The target is a YdhG-like domain-containing protein.

Target sequence: MPARKKPENIDDYIAGFSPEVQAILQEIRSTIQTAVPDAEEKISYQIPAFTLGGKVFIFFAAFKKHIGLYPPMKGDAKLEKETARYAGEKGNLQFPLSEAIPCALIQRIALSKAADHQQNSSALKKDVHKKRTRSDAAGLK

Starting minibinder sequence: GLKDLTPEQFREFMFIASIVKLFLDEYRADGDEELITAMKQSFYKSANKKYEGNYQADIDRLVD

Computed backbone of the complex, before any changes:
């Protein structure tokens, strides 16, 4: 079996797994997209990701025995407590494939990461207001 | 190398390296050597293009 080639999109990434894992990945993908309707999908560093304003705010992937979510939880003490049992030694979240995937929790995680990202982006836009006033609205590079 | 990056580029690089390190540790636990190689190559290529240099040694130190 050839090594997993760089997937071109999330559909391509998901297709490389068993039917059961494909269904789980589609459910997580749908959960994130529904939570953050403005998010755009991409593959970044060979990993499924969602972006806001061209910047990644959440990565997800399947491993042998769990689904991983990245980056680690930061700055939301309530969610950090509620997700603690899923946190690996380094803080990335690991949801066992042998258990029901907690999609309601994942929805809240996605909302929290998106809100934190948008807050940071608003602060950046305030600092670099001039960057937005030229013809880059036409999708220039 | 890393010393040539602006402070903003350095933070971005280090953030990406931290995410890649977490993923590589997952692949190492699963024994997925081909995925380890592929992800490292993807990071080398992206960093070398974006920052116009050769960052393989820097990346290896951060993610190995």
């Amino acid at each position: 079996m050839p090594a997993r080639k760089k997937p071109e999109n999330i559909d391509d990434y998901i297709a490389g797994f068993s039917p059961e894992v494909q269904a789980i990945l589609q459910e997580i993908r749908s959960t994130i997209q529904t939570a953050v309707p403005d998010a755009e999908e991409k593959i970044s560093y060979q990993i499924p990701a969602f972006t806001l304003g061209g910047k990644v705010f959440i990565f997800f992937a399947a491993f042998k025995k769990h689904i991983g979510l990245y980056p680690p939880m930061k700055g939301d003490a309530k969610l950090e407590k509620e997700t603690a049992r899923y946190a690996g030694e380094k803080g990335n979240l690991q949801f066992p494939l042998s258990e029901a995937i907690p999609c309601a929790l994942i929805q809240r995680i996605a909302l929290s990461k998106a809100a934190d990202h948008q807050q940071n982006s608003s602060a950046l836009k305030k600092d670099v207001h001039k960057k937005r006033t030229r013809s880059d609205a036409a999708g220039l590079k | 190398g890393l010393k040539d990056l602006t402070p903003e580029q350095f933070r971005e690089f280090m953030f990406i390296a931290s995410i890649v390190k977490l993923f590589l540790d997952e692949y190492r636990a699963d024994g997925d050597e081909e995925l380890i190689t592929a992800m490292k190559q993807s990071f080398y290529k992206s960093a070398n293009k974006k920052y116009e240099g050769n960052y393989q040694a820097d990346i290896d130190r951060l993610v190995d």

All structures and binding changes described here are computed predictions, not measurements.

## Trial 1: F23M

Relative to the starting design, F23M strengthens the predicted association with the target. In the binder's first helix, F23 lies against target I47, F59, A61, F63 and Y70, whereas methionine keeps only I47 and Y70. Elsewhere, binder V20 reaches target Y45, and binder E12 and D32 form salt bridges with target K55 and R4, although other contacts disappear. A flexible side chain may let the helix settle better against this largely aromatic surface. F23M is carried forward.

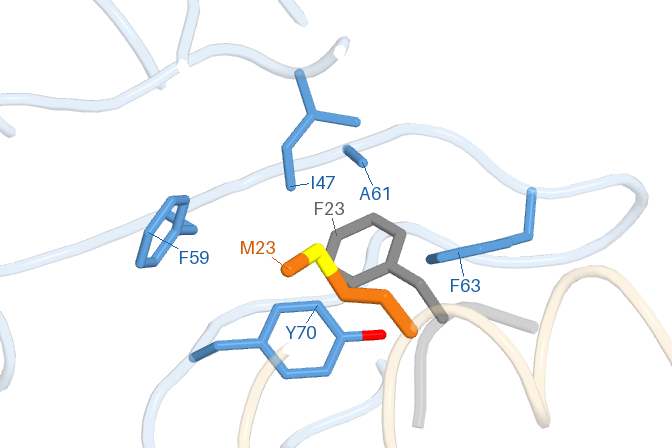
F23M beside target I47, F59, A61, F63 and Y70, with the old side chain gray, the new one orange and target residues blue. Only one of the repeated predictions is pictured each time, with dashes for its possible hydrogen bonds; a bond that most other predictions lack is treated as absent in the text.

## Trial 2: L22M and E26K

The L22M and E26K mutant is expected to bind less avidly than the best design so far. M22 retains leucine's target neighbors. E26, however, hydrogen-bonds to target H66, Y70, N92 and Q94, and lysine preserves only the bond to Q94. Losing a carboxylate that accepts hydrogen bonds is a plausible cause, though neither replacement is tested alone.

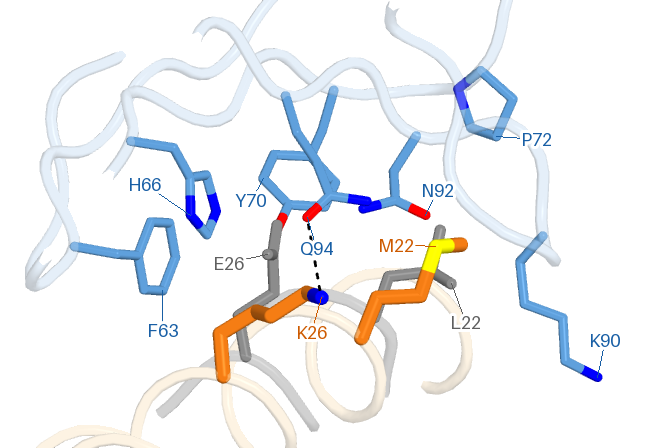
L22M and E26K with target F63, H66, Y70, P72, K90, N92 and Q94.

## Trial 3: A38Y

Predicted binding by the A38Y variant trails that of the best design so far. In the second helix, A38 fits against target R4 and Q46. Tyrosine instead hydrogen-bonds to the backbone of target K5 and K6, while the binder moves and loses its salt bridges to target K55 and R4. The ring is probably too bulky for the original arrangement.

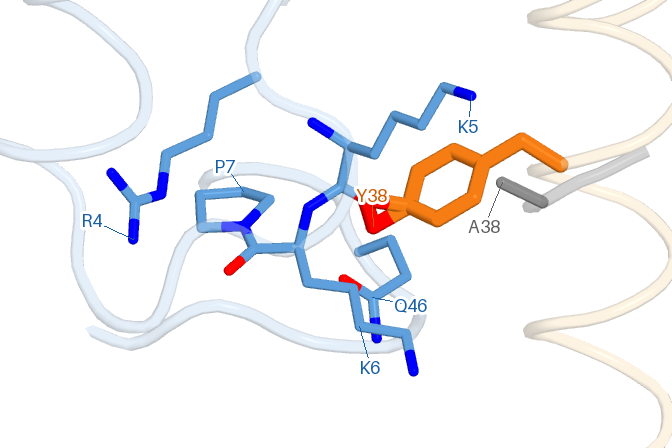
A38Y with target R4, K5, K6, P7 and Q46.

## Trial 4: F15Y

For the F15Y variant, the computed affinity improves. F15, in the first helix, rests against target P71, which tyrosine only grazes. The added hydroxyl makes the ring more polar, but no new hydrogen bond to the target appears, and the contacts do not explain the gain. F15Y is kept alongside F23M.

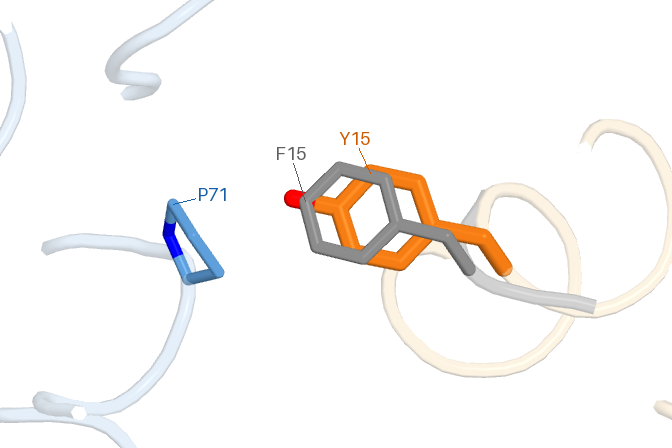
F15Y with target P71.

## Trial 5: L22Y

Relative to the best design so far, L22Y greatly weakens the modelled association. Both side chains sit among target Y70, P72, K90 and N92, so a change of partners cannot account for the loss. This site may have room for leucine but accommodate a longer, rigid ring poorly.

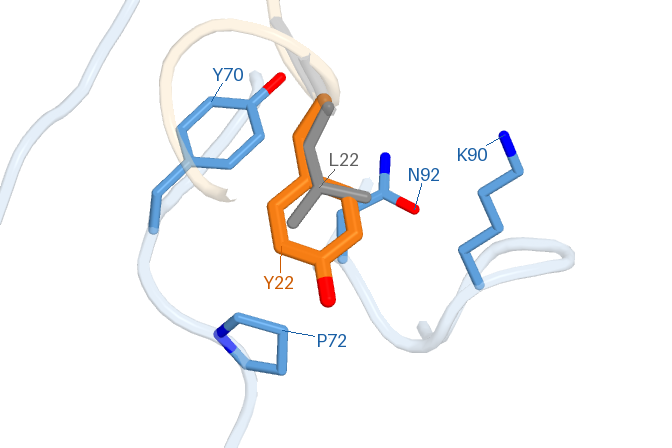
L22Y among target Y70, P72, K90 and N92.

## Trial 6: D25L

The D25L mutant is predicted to bind much as the best design so far does. The starting salt bridge between binder D25 and target K90 is already gone after F23M, and neither aspartate nor leucine now makes a lasting contact. That may be why removing the charge matters little. D25 stays.

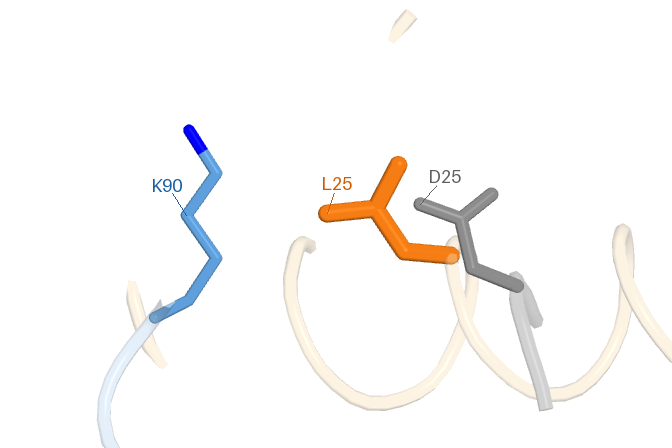
D25L with target K90.

## Trial 7: D30W

Modelled binding by the D30W variant falls short of the best design so far. At the end of the first helix, D30 hydrogen-bonds to the backbone of target K64. Tryptophan leans against target F63 and K64 but gives up that bond, suggesting that extra nonpolar surface cannot replace a well-placed polar contact here.

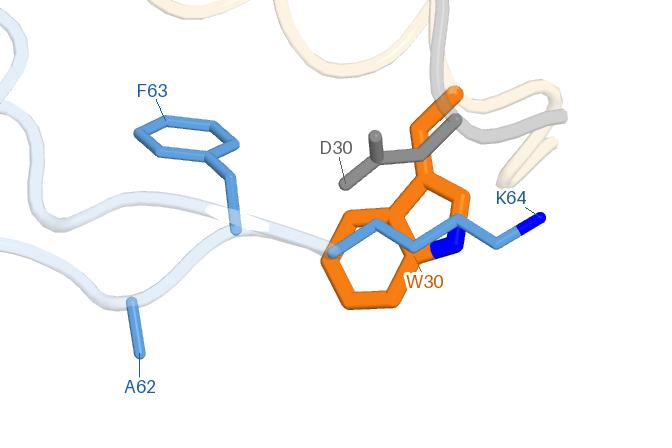
D30W beside target A62, F63 and K64.

## Trial 8: Y27N and L35M

With Y27N and L35M together, the predicted affinity rises. In the first helix, the smaller N27 still touches target F63, which binder D30 now also reaches. In the second, M35 keeps leucine's contact with target R4 and adds Q46. Methionine's longer reach may help, but the two effects cannot be separated. Both replacements are carried forward.

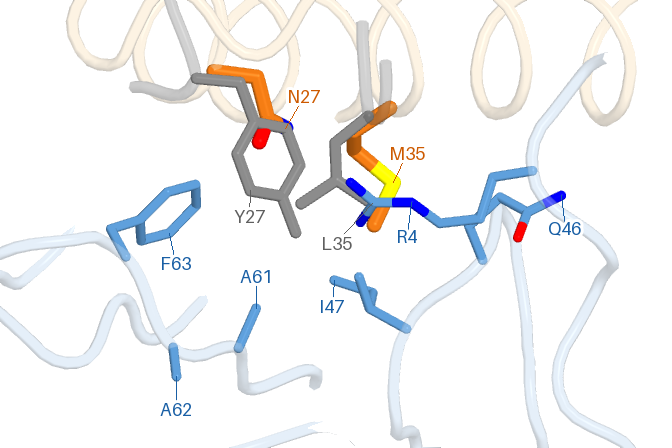
Y27N and L35M with target R4, Q46, I47, A61, A62 and F63.

## Trial 9: I19F and S42Y

Compared with the best design so far, I19F with S42Y weakens the predicted association. In the first helix, I19 spans target F59 and P71, while phenylalanine keeps only F59. In the second, Y42 meets target Y45 as serine does. The binder repositions and gains contacts with target P2, A3 and R4. Added bulk at either position could be disturbing the fit.

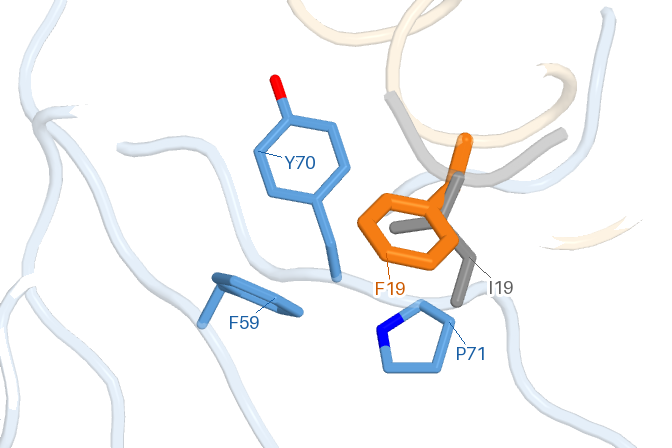
I19F with target F59, Y70 and P71.

## Trial 10: F10D

The F10D mutant is expected to bind about as avidly as the best design so far. Neither residue at this first-helix position holds a stable contact with the target, which probably explains why so drastic a chemical change is tolerated. The binder does move, and its A38 loses touch with target R4. F10 is retained.

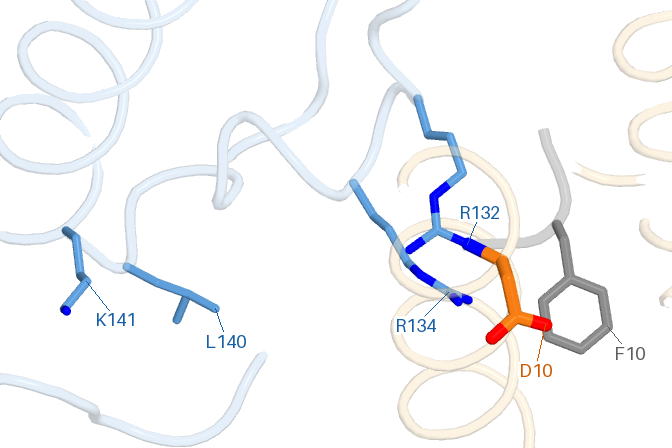
F10D with target R132, R134, L140 and K141.

## Trial 11: M35D

Computed binding by the M35D variant falls far behind that of the best design so far. Methionine lies against target R4 and Q46, whereas aspartate engages neither, and binder M39 also loses target Y45. A negative charge might seem a good match for arginine, yet no salt bridge forms. The position appears to need a longer, nonpolar side chain.

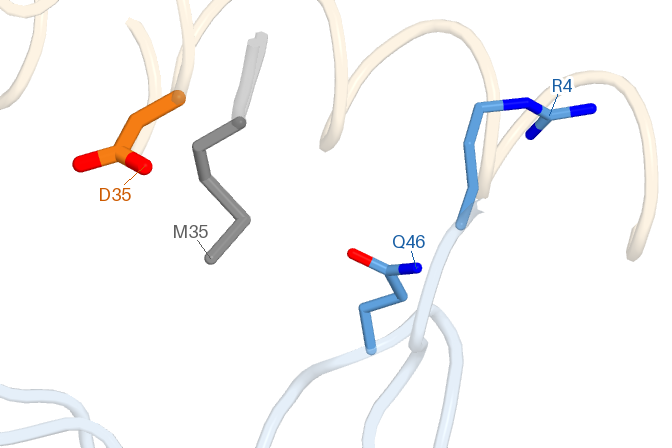
M35D with target R4 and Q46.

## Trial 12: R11K and E26D

For the variant carrying R11K and E26D, the predicted affinity holds steady. Binder position 11 has no consistent target partner before or after. D26 keeps the hydrogen bonds to target H66, Y70, N92 and Q94, although it fits less closely against H66. A shorter carboxylate seems able to serve the same network. Neither replacement is adopted.

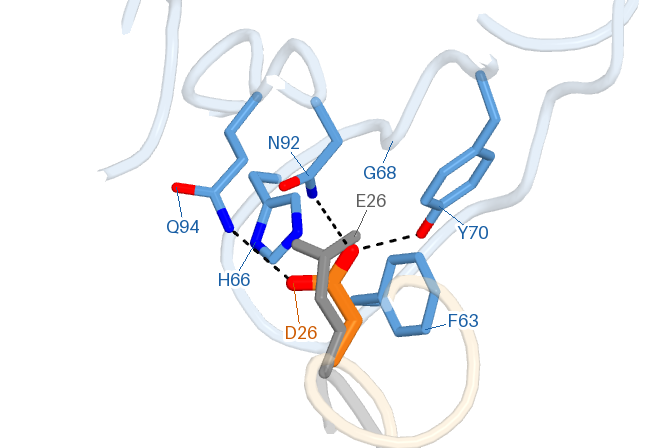
E26D with target F63, H66, G68, Y70, N92 and Q94.

## Trial 13: E26D

Relative to the best design so far, E26D alone leaves the modelled association essentially unchanged. Aspartate preserves glutamate's hydrogen bonds and its contacts with target F63 and H66. With the replacement isolated, it is more likely that the acidic group matters more than the exact chain length. E26 stays.

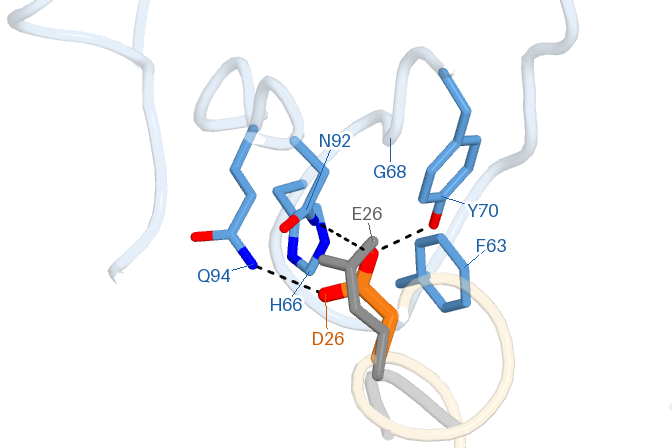
E26D amid target F63, H66, G68, Y70, N92 and Q94.

## Trial 14: E8K

The E8K mutant is predicted to bind about as well as the best design so far. Early in the first helix, neither glutamate nor lysine engages the target consistently, so the charge reversal presumably has little to disrupt. E8 is retained.

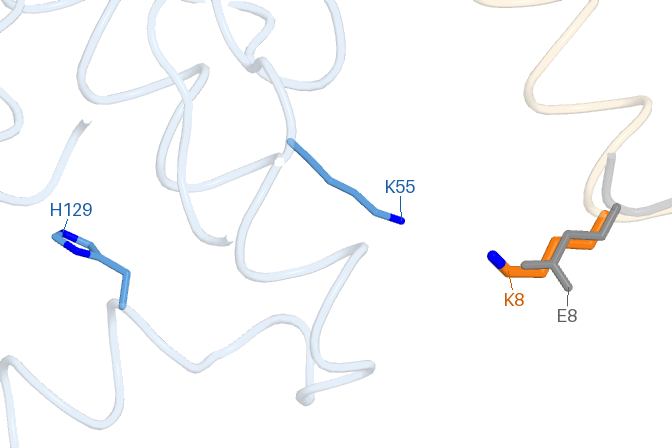
E8K with target K55 and H129.

## Trial 15: A38D

Predicted binding by the A38D variant resembles that of the best design so far. Aspartate keeps target Q46 and trades R4 for K6 as the binder readjusts. Set beside A38Y, this suggests that the position tolerates a small charged residue more readily than a large ring. A38 stays.

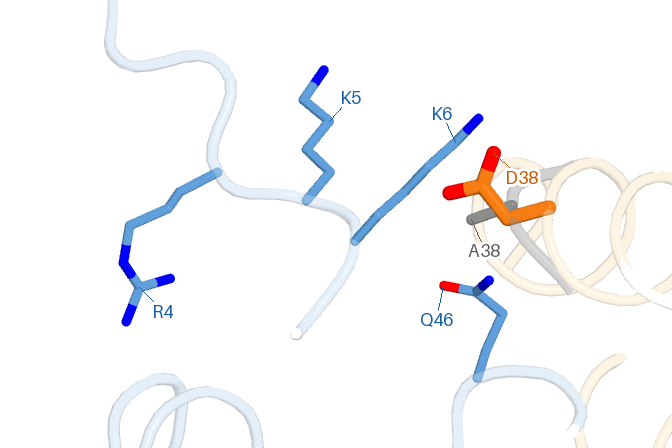
A38D with target R4, K5, K6 and Q46.

## Trial 16: S42W

For the S42W variant, the computed affinity declines. Serine sits against target Y45, while tryptophan meets A3 and Q46 instead. The binder is displaced, and among the contacts lost are binder V20 with target Y45 and binder M23 with target F59. Space here seems limited, which also fits the paired result involving S42Y.

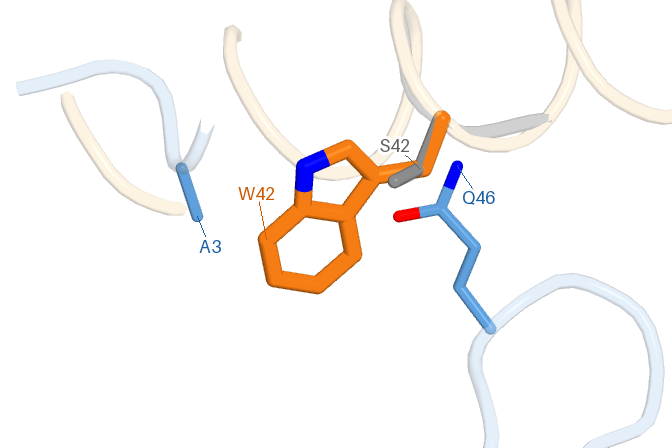
S42W with target A3 and Q46, the old binder overlaid on the new pose.

## What the target wants from a binder

The best design overall comes from trial 8. It carries F15Y, F23M, Y27N and L35M, and is predicted to bind far better than the start.

Final sequence: GLKDLTPEQFREFMYIASIVKLMLDENRADGDEEMITAMKQSFYKSANKKYEGNYQADIDRLVD

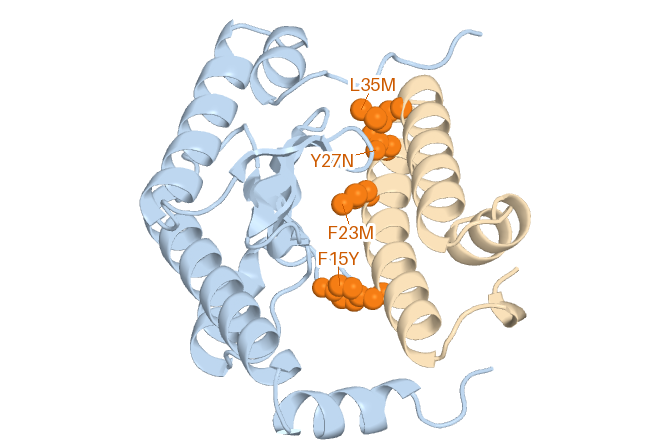
The final complex, with the target pale blue, the binder pale orange and side chains that differ from the start as orange spheres.

Along the binder's first helix, the predictions favor nonpolar side chains without rings: I19 against target F59 and P71, L22 against Y70 and P72, and M23 against I47, F59 and Y70. They also favor glutamate or aspartate at binder position 26, bonding to target H66, Y70, N92 and Q94, and aspartate at 30, bonding to the target's K64 backbone. Tyrosine is preferred to phenylalanine at binder position 15, for unclear reasons.

On the second helix, the predictions favor methionine at 35 against target R4 and Q46, although its advantage over leucine is seen only together with binder N27. Small residues suit positions 38 and 42, near target Q46 and Y45.

The replacements most worth avoiding are tyrosine at binder position 22 and aspartate at 35, followed by large rings at 30, 38 or 42. Lysine at 26 and phenylalanine at 19 are suspect, though each is tested only in a pair. The replacements tried at 8, 10, 11 and 25, which lack lasting target contacts, make little predicted difference.